# Designing an antibody against HypA

Target, the bacterial hydrogenase maturation factor HypA: MHELALIESLVESVEAGVGGQRVAAVRLEVGRLTAVDPGALQFCFELCVAGTCLEGARLEIREVPGRALCRHCGAEVDVEATSALCPCGAAELQVISGEELRLKEVEVA

Starting antibody Fv: VH: EVQLVESGGGLVQPGGSLRLSCAASGFDVLYTPIHWVRQAPGKGLEWVGAINVVFEIINYADSVKGRFTISADTSKNTAYLQMNSLRAEDTAVYYCARGGGFGVGFFLAYWGQGTLVTVSS VL: DIQMTQSPSSLSASVGDRVTITCRASQVISNKLAWYQQKPGKAPKLLIYAASNLQSGVPSRFSGSGSGTDFTLTISSLQPEDFATYYCQQRFGLPFTFGQGTKVEIK

The predicted pose of the binder on its target:
Amino acid sequence: MHELALIESLVESVEAGVGGQRVAAVRLEVGRLTAVDPGALQFCFELCVAGTCLEGARLEIREVPGRALCRHCGAEVDVEATSALCPCGAAELQVISGEELRLKEVEVA
Amino acid sequence: EVQLVESGGGLVQPGGSLRLSCAASGFDVLYTPIHWVRQAPGKGLEWVGAINVVFEIINYADSVKGRFTISADTSKNTAYLQMNSLRAEDTAVYYCARGGGFGVGFFLAYWGQGTLVTVSS
Amino acid sequence: DIQMTQSPSSLSASVGDRVTITCRASQVISNKLAWYQQKPGKAPKLLIYAASNLQSGVPSRFSGSGSGTDFTLTISSLQPEDFATYYCQQRFGLPFTFGQGTKVEIK
């Protein structure tokens, strides 16, 4: 559901920007902390591109791992959720990556 | 229910500035592109620009490029059209609109009521 | 820019008449065309999308046809509430241009 809205939005904006040129690939960065499922994005993309200049294009997704800076000890730690704890025991983590949802590249055929 | 409500229109002198708002409900502007379309009195429709918030993609018609800026505040679920260096030819009713989604795709199925901008000395 | 030219600019017709409005693109736009209806003082209303698909809630007397450069909106049996101005719009490429409009008056 969330992924469908994202892909509809993406296809609209890419098609507008390429002016009718055929698209070979679309490249995204998707952070692991966004709760966005890359598999669902792929499925939705295949549905949404039919009849557009993106038909047949590849959707390539780079997942960005979650990382945070501990405000207590200064360590940079891997996180799987925004509610994670530092190994030092502190809960005050500043997320520094993993929340990305970004269009990186559109490759024209 | 999907709704769009424009506000902020009014009378402004040439060279002046004005900011229009497009308050959205029933959907999230973060994930749904918002388009601006204008109509001069007694004239046809003209696409002005659009914003895709989540992917940070903004496009403008050549007639307004460099003078108008489209932005959004996702916490208020509102898009904005900042109009600078206004000219008499910018006098129009300004609409915000969005696509229909699903099979309708990007064709503009949902429109606000419009807000009038008059640029006059 | 893709130019969209509508014909005629205006017409008058009687209730029950078949009305045809055409829209021509300055280049091939596939089926990336919409038809809108606009009544005085109101926002445009989407009637037809992707050249031939009827939008939900639009009466079946409206239909669209064409692809490429030449498109037609047909009203099979004109009703009093169809007094309005009709616009085509292409969505093939930026900027998303509209036709100049066709005003339909009912006698």
């Amino acid at each position: 559901m969330h992924e469908l809205a994202l892909i509809e939005s993406l296809v609209e904006s890419v098609e507008a920007g390429v002016g009718g040129q055929r698209v070979a690939a679309v490249r995204l960065e998707v952070g692991r902390l966004t709760a966005v499922d890359p598999g669902a994005l792929q499925f939705c993309f295949e549905l949404c591109v039919a009849g557009t200049c993106l038909e047949g294009a590849r959707l390539e997704i780079r997942e960005v791992p979650g990382r945070a800076l501990c405000r207590h000890c200064g360590a940079e730690v891997d996180v799987e959720a925004t509610s994670a704890l530092c190994p030092c025991g502190a809960a005050e983590l500043q997320v520094i990556s993993g929340e990305e949802l970004r269009l990186k590249e559109v490759e024209v055929a | 229910e999907v709704q769009l409500v424009e506000s902020g229109g009014g009378l402004v002198q040439p060279g002046g500035s004005l900011r229009l708002s497009c308050a959205a409900s029933g959907f999230d502007v973060l994930y749904t592109p918002i388009h601006w379309v204008r109509q001069a009195p007694g004239k046809g429709l003209e696409w002005v620009g659009a914003i895709n918030v989540v992917f940070e993609i903004i496009n403008y018609a050549d007639s307004v490029k460099g003078r108008f800026t489209i932005s959004a505040d996702t916490s208020k679920n509102t898009a904005y059209l900042q109009m600078n260096s206004l000219r008499a030819e910018d006098t129009a009713v300004y609409y915000c609109a969005r696509g229909g989604g699903f099979g309708v795709g990007f064709f503009l199925a949902y429109w606000g009521q419009g807000t009038l901008v008059t640029v006059s000395s | 820019d893709i130019q969209m030219t509508q014909s005629p600019s205006s017409l008058s017709a009687s209730v029950g008449d078949r009305v045809t409005i055409t829209c021509r693109a300055s280049q091939v736009i596939s089926n990336k065309l919409a038809w809108y209806q606009q009544k005085p003082g109101k926002a445009p209303k989407l009637l037809i999308y992707a050249a031939s698909n009827l939008q939900s809630g639009v009466p079946s007397r409206f239909s669209g046809s064409g692809s490429g450069t030449d498109f037609t909106l047909t009203i099979s049996s004109l009703q009093p509430e169809d007094f309005a101005t009709y616009y085509c719009q292409q969505r093939f490429g930026l900027p998303f241009t509209f036709g100049q409009g066709t005003k339909v008056e009912i006698k």

The site centres on a target helix running from about His2 to Gly17, together with nearby strand residues, including Leu101 and Leu103, and loops around Gly20 and Gly51. Antibody residues carry the prefix H: for the heavy chain or L: for the light chain, and target residues have no prefix. Numbering is sequential along each chain.

The structures and effects on binding are a prediction model's estimates, presumably reasonable but not measured. Each step mutates the template, meaning the best design so far.

## Heavy-chain loops along the target helix

Problem: In step 1, what does H:Tyr31→Asn + H:Ile57→Ser + H:Phe106→Asn do to the starting design?

Solution: The variant scores far below it. In the template, H:Tyr31 hydrogen-bonds to His2 and lies against Leu6, H:Ile57 rests on Ser13, and H:Phe106 covers Val11 and Glu12. Small polar replacements probably give up much of this packing, but the variant cannot be placed reliably on the target, so its contacts are unknown.

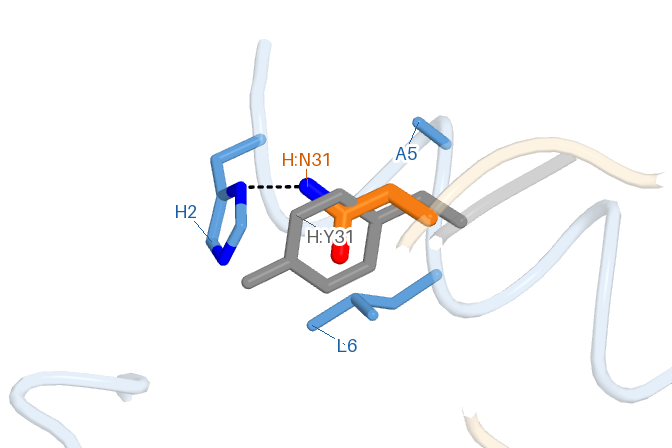
H:Tyr31→Asn beside His2, Ala5 and Leu6, with the old side chain gray, the new one orange and target residues blue. The close-ups each come from a single predicted structure, whose polar contacts are dashed; the text counts only contacts that most of the models share.

Problem: How does step 2, H:Phe55→Leu + H:Ile57→Tyr + L:Leu94→Ser, compare?

Solution: It brings a large predicted loss. H:Phe55 normally sits among Leu6, Leu10, Leu101 and Leu103, and L:Leu94 meets Ala16. Shrinking both may weaken hydrophobic packing, while tyrosine could crowd Ser13. With no dependable model of the complex, no single mutation can be blamed.

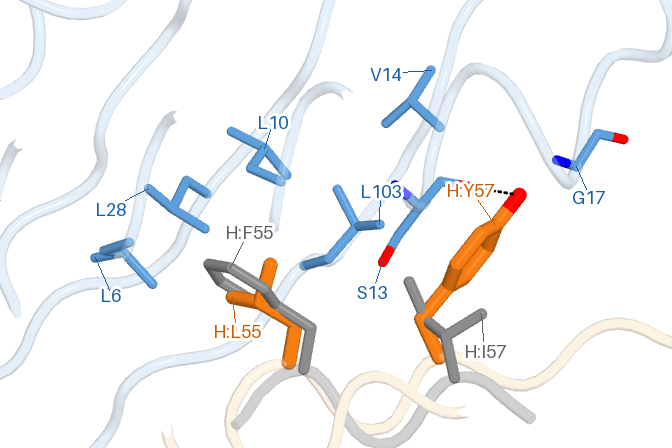
H:Phe55→Leu + H:Ile57→Tyr near Leu6, Leu10, Ser13 and Leu103.

Problem: What follows from H:Pro33→Arg + H:His35→Arg + H:Asn52→Gln in step 3?

Solution: Predicted affinity is far lower. The original residues fit closely against the helix: H:Pro33 touches Ser9 and Glu12, H:His35 hydrogen-bonds to Glu12, and H:Asn52 to Ser9 and Ser13. Arginine might seem a good partner for Glu12, but there may be no room for longer side chains. The variant's binding mode is too uncertain to confirm this.

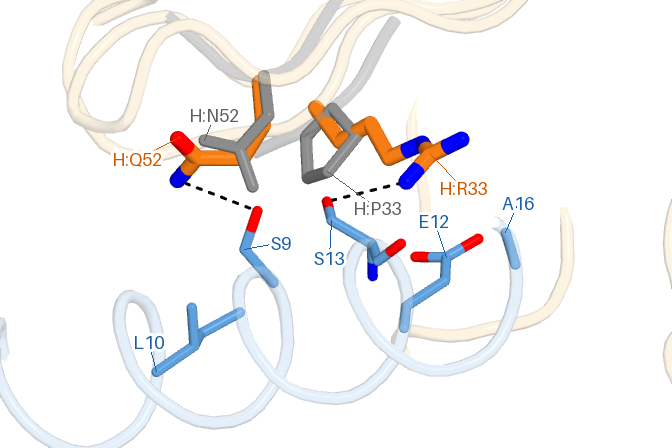
H:Pro33→Arg + H:Asn52→Gln facing Ser9, Glu12 and Ser13.

Problem: What does H:Phe106→Asn do alone, in step 4?

Solution: It underperforms in silico. Asparagine hydrogen-bonds to Glu12 but no longer reaches Val11. The hydrogen bonds from the H:Phe102 backbone to Glu8 and from L:Lys32 to the Gly51 backbone also disappear. A new polar contact apparently cannot make up for the ring's packing.

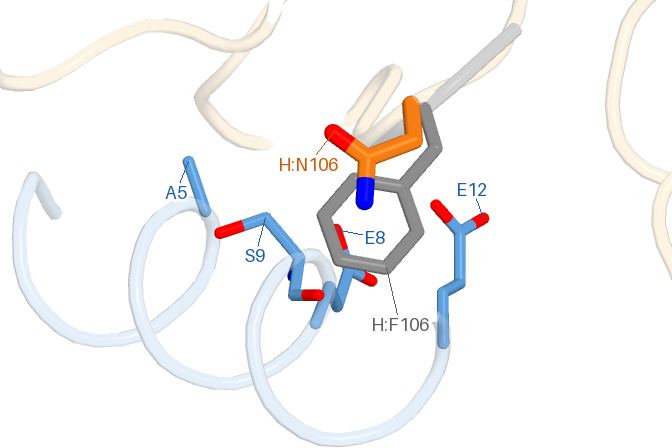
H:Phe106→Asn near Glu8, Ser9 and Glu12, with the old binder laid onto the new pose.

Problem: Where does H:Tyr31→Met + H:Asn52→Asp + H:Ile57→Phe leave the design in step 5?

Solution: It scores far below the template. Methionine only grazes His2 and Ala5, without tyrosine's hydrogen bond. Aspartate still bonds to Ser9 and Ser13, and the new phenylalanine reaches Ser13 and Leu103. Elsewhere, H:Pro33 leaves Ser9 and the bonds to Glu8 and Gly51 vanish. Losing the tyrosine may matter, but these effects cannot be separated.

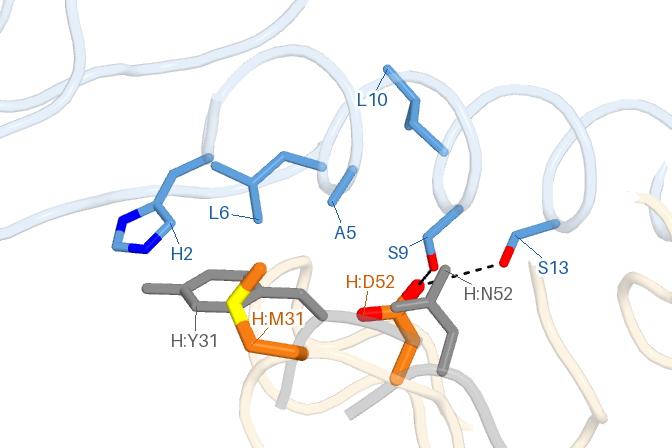
H:Tyr31→Met + H:Asn52→Asp with His2, Ala5, Ser9 and Ser13.

Problem: Step 6 combines H:Pro33→Thr + H:Phe55→Ile + L:Phe96→Tyr. What is the effect?

Solution: The combination is predicted to be highly damaging. It replaces the rigid proline against Ser9 and Glu12, takes the ring out of the leucine patch and adds a hydroxyl to the ring beside Ala16. Any of these could disturb the fit, and no trustworthy arrangement of the complex emerges. The starting design remains the template.

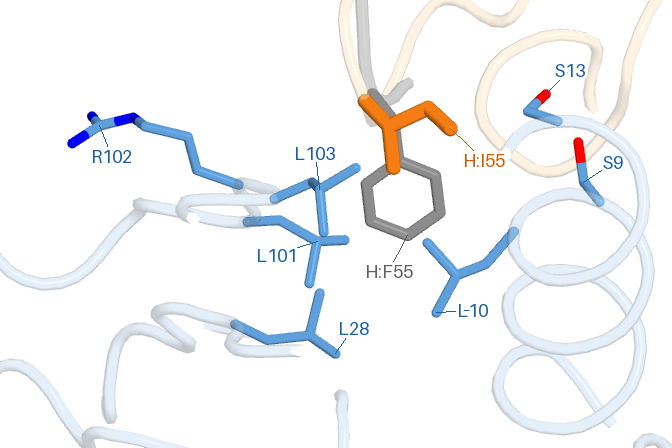
H:Phe55→Ile among Leu10, Leu28, Leu101 and Leu103.

## The CDR-L3 edge and the heavy-chain centre

Problem: What happens with L:Leu94→Phe in step 7?

Solution: Predicted affinity is higher, and this design becomes the template. Leucine touches only Ala16, whereas phenylalanine spreads over Ala16 and Gly17 and its backbone hydrogen-bonds to that of Ala16. These small residues at the helix end plausibly offer a flat surface for a ring. H:Phe55 also gains Leu28 and H:Phe106 gains Ser13, although L:Lys32 lets go of Gly51.

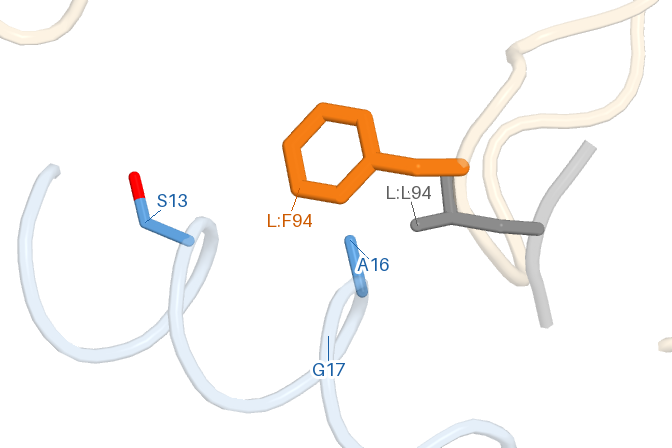
L:Leu94→Phe beside Ser13, Ala16 and Gly17.

Problem: How does step 8 fare with H:Tyr31→Ser + H:Pro33→Asn + H:Phe55→Leu?

Solution: It underperforms in silico by a wide margin. Serine loses the packing against His2 and Leu6, and asparagine merely brushes Ser9. Leucine keeps Leu6 and Leu10 but falls short of Leu28 and Leu103. Packing thins at every mutated position, so the loss may be shared.

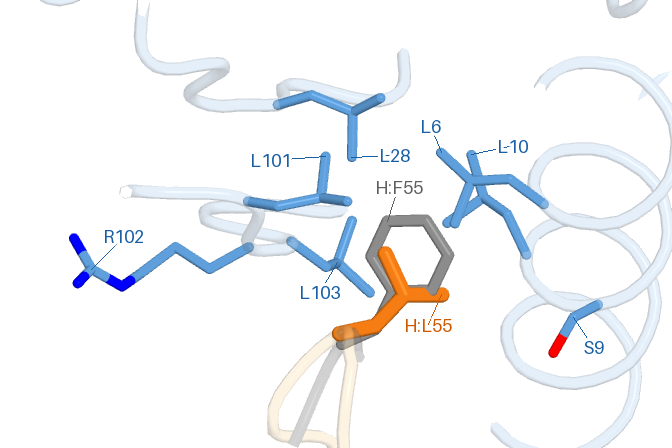
H:Phe55→Leu with Leu6, Leu10, Leu28 and Leu103.

Problem: What does L:Phe92→Tyr do in step 9?

Solution: It is predicted to be tolerated, scoring about level with the template, and is not kept at this step. Either ring lies over Gly19 and Gly20, where the lack of side chains exposes the target backbone. The hydroxyl seems to matter little.

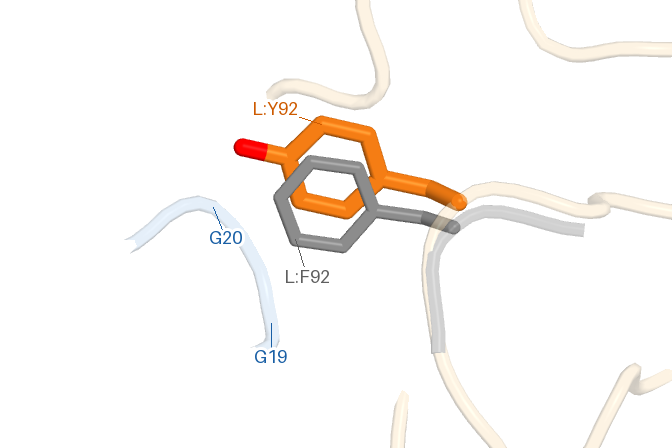
L:Phe92→Tyr next to Gly19 and Gly20.

Problem: What comes of H:Asn52→Asp + H:Gly99→Ala + L:Phe92→Tyr in step 10?

Solution: The result is a predicted gain, and all three mutations enter the template. Aspartate keeps the hydrogen bonds to Ser9 and Ser13 and nestles against Ser13. Alanine lightly touches Glu12, where glycine has no steady contact, and tyrosine stays over Gly19 and Gly20.

Around them, H:Pro33 and H:His35 regain Glu12 and H:Tyr31 picks up Ala5, while H:Ile57 leaves Ser13 and Leu103 and H:Phe106 leaves Ser13. The helix may be seated better overall. Since tyrosine alone is neutral, the heavy-chain mutations are the likelier contributors, but neither is tested alone.

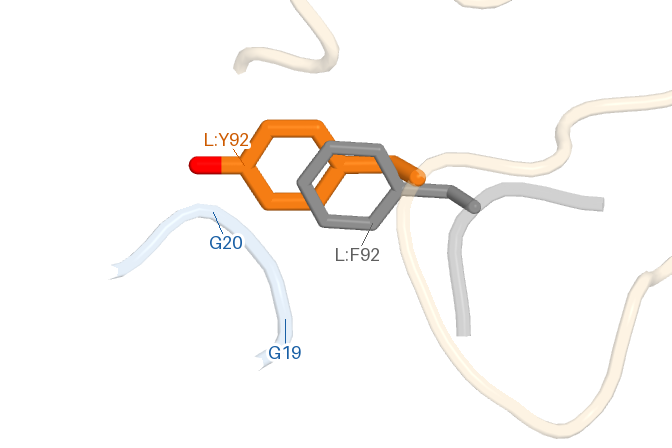
L:Phe92→Tyr in step 10, with Gly19 and Gly20.

Problem: How does the design respond to L:Tyr92→Ser in step 11?

Solution: It scores below the template. Serine only skims Glu15, Ala16, Gly19 and Gly20 instead of covering the glycines. Together with step 9, this suggests that the ring is the useful part of tyrosine here.

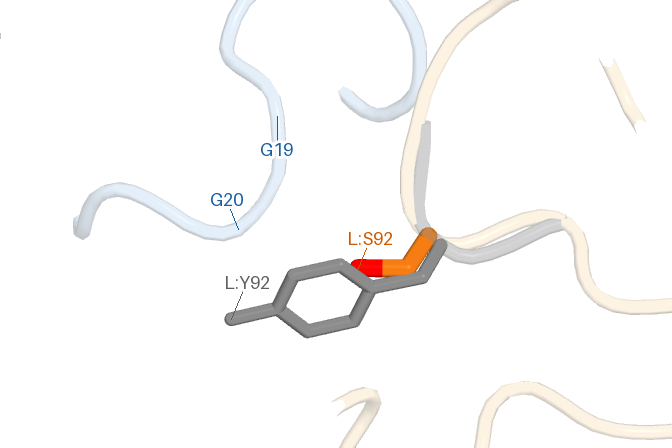
L:Tyr92→Ser beside Gly19 and Gly20.

Problem: What is the effect of H:Asp52→Leu in step 12?

Solution: Predicted affinity is much lower. Leucine touches Ser9 but cannot hydrogen-bond to the hydroxyls of Ser9 and Ser13. H:Pro33 and H:His35 also lose Glu12, and extra packing by H:Phe55 and H:Ile57 does not compensate. The serines appear to need a short polar partner.

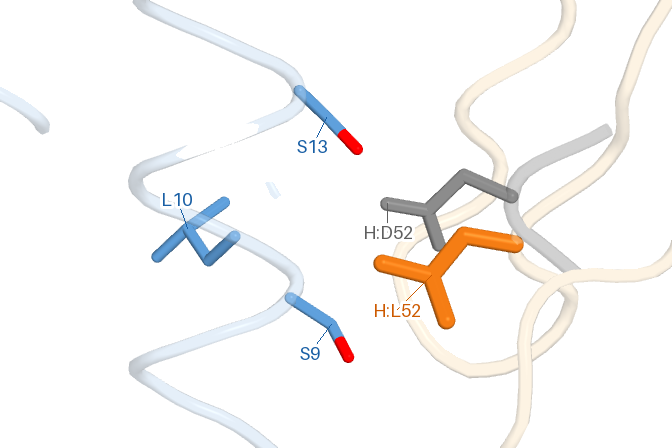
H:Asp52→Leu facing Ser9, Leu10 and Ser13.

## CDR-L1 and CDR-H1 on the flanks

Problem: Step 13 makes the mutation L:Lys32→Arg. How does it compare?

Solution: It gives a large predicted loss. Like lysine, arginine forms a salt bridge with Glu15 and a hydrogen bond to the Gly51 backbone. L:Arg91 loses its bond to the Glu12 backbone, while L:Phe94 regains its bond to Ala16, absent from the current template. These modest changes do not explain the size of the loss.

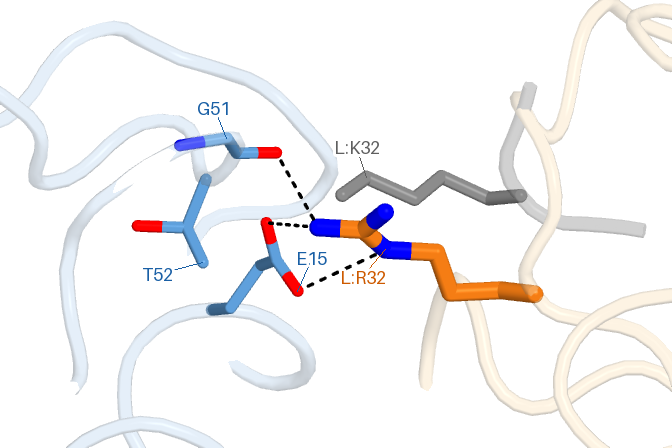
L:Lys32→Arg with Glu15, Gly51 and Thr52.

Problem: What does H:Tyr31→Arg bring in step 14?

Solution: It is predicted to be strongly damaging. Tyrosine lies across His2, Ala5 and Leu6, whereas arginine scarcely reaches His2. H:Pro33 and H:His35 lose their hold on the helix too, despite added contacts with the target strand. A flexible, charged chain seems a poor substitute for a ring on this largely nonpolar surface, in keeping with the earlier combinations that remove this tyrosine.

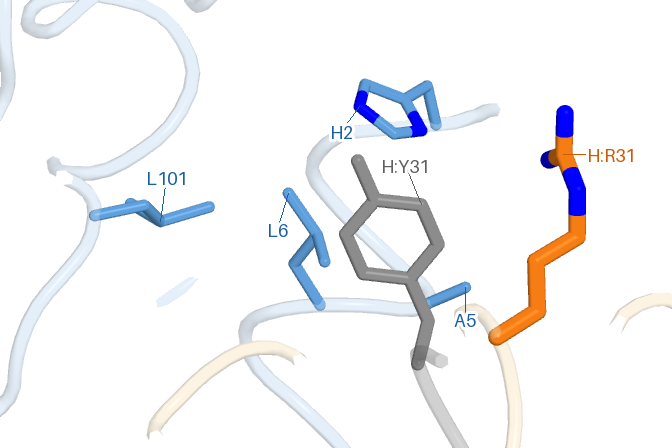
H:Tyr31→Arg near His2, Ala5, Leu6 and Leu101.

## The CDR-H3 loop

Problem: How does H:Gly101→Pro fare in step 15?

Solution: It underperforms in silico. Both residues only graze Glu8, and the one contact lost is the bond from L:Lys32 to Gly51. Proline restricts the backbone, so the cost may lie in the shape of the loop.

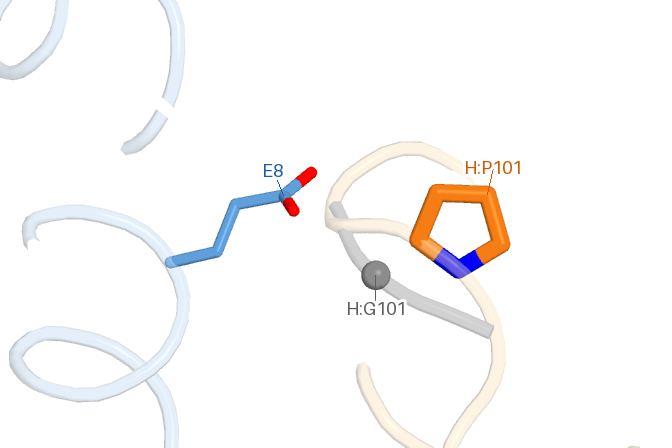
H:Gly101→Pro beside Glu8.

Problem: And what about H:Gly101→Ala, in step 16?

Solution: This variant scores far below the template. The faint contact with Glu8 goes, as does the bond from L:Lys32 to Gly51. Both replacements suggest that the loop needs glycine's small size or backbone freedom, though the contacts do not show why alanine costs more than proline.

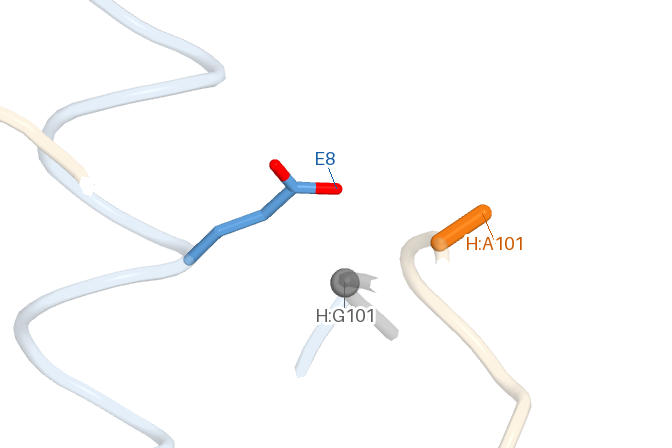
H:Gly101→Ala with Glu8.

Problem: What results from H:Phe106→Lys in step 17?

Solution: Predicted affinity is far lower. Lysine keeps contact with Glu12 and gains a salt bridge with Glu15, but abandons the ring's packing against Glu8 and Val11. H:Tyr31, H:Pro33 and H:Asp52 also lose some packing. As in step 4, covering Val11 and the nonpolar stems of the glutamates seems worth more than an added polar bond.

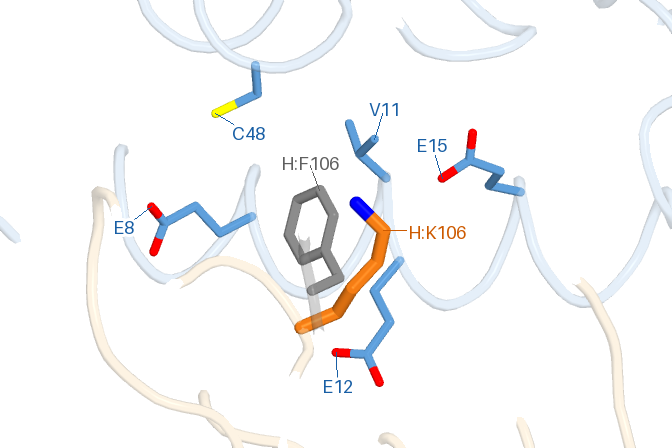
H:Phe106→Lys among Glu8, Val11, Glu12 and Glu15.

Problem: What happens with H:Gly103→Glu in step 18?

Solution: The variant outperforms the template in silico and replaces it. Neither glycine nor glutamate has a lasting contact with the target. The only contact gained is the backbone hydrogen bond between L:Phe94 and Ala16, which also appears in variants that score poorly. The contacts therefore leave the gain unexplained, although an indirect effect on the loop is possible.

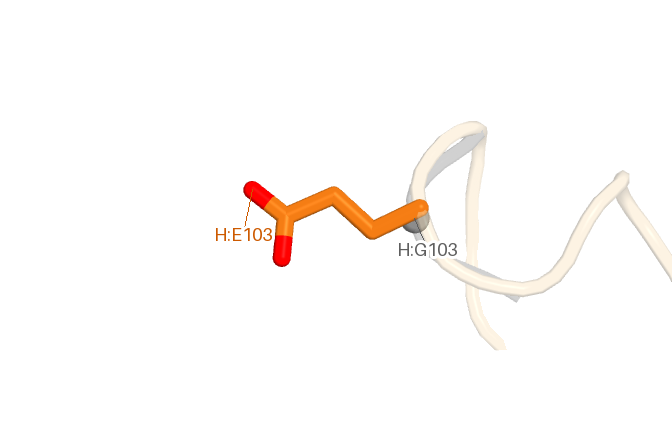
H:Gly103→Glu, with no target residue close enough to be drawn.

## The whole interface

The best design overall comes from step 18: VH: EVQLVESGGGLVQPGGSLRLSCAASGFDVLYTPIHWVRQAPGKGLEWVGAIDVVFEIINYADSVKGRFTISADTSKNTAYLQMNSLRAEDTAVYYCARAGGFEVGFFLAYWGQGTLVTVSS VL: DIQMTQSPSSLSASVGDRVTITCRASQVISNKLAWYQQKPGKAPKLLIYAASNLQSGVPSRFSGSGSGTDFTLTISSLQPEDFATYYCQQRYGFPFTFGQGTKVEIK

It carries H:Asn52→Asp + H:Gly99→Ala + H:Gly103→Glu + L:Phe92→Tyr + L:Leu94→Phe. It scores far above the starting design, and its interface is predicted with confidence.

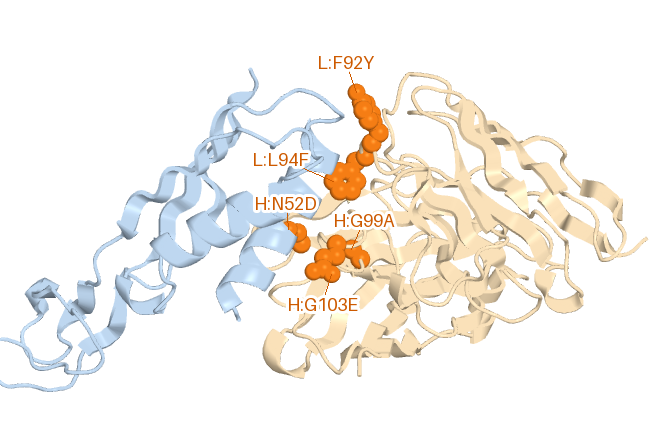
The final complex, with the target pale blue, the binder pale orange and side chains that differ from the start as orange spheres.

The predictions favor aromatic rings along the target helix: H:Tyr31 over His2, Ala5 and Leu6, H:Phe106 over Val11, and L:Phe94 over Ala16 and Gly17. Just beyond the helix, either tyrosine or phenylalanine at L:92 suits Gly19 and Gly20. H:Phe55 fills the leucine patch, though its replacements are only tested in combinations. H:Phe102 lies against Leu4, Glu8, Leu47 and Cys48 but is never varied.

Between the rings, they favor closely fitted polar groups. Aspartate or asparagine at H:52 serves Ser9 and Ser13, H:His35 meets Glu12 beside the compact H:Pro33, and L:Lys32 and L:Arg91 pair with Glu15. In CDR-H3, they favor glycine at H:101 and, for unclear reasons, glutamate at H:103.

The predictions argue against trading rings for small polar or charged side chains, placing leucine at H:52 against the serines, or assuming that arginine can stand in for L:Lys32. Although the helix is acidic, they favor preserving its aromatic cover over adding a hydrogen bond or salt bridge in its place.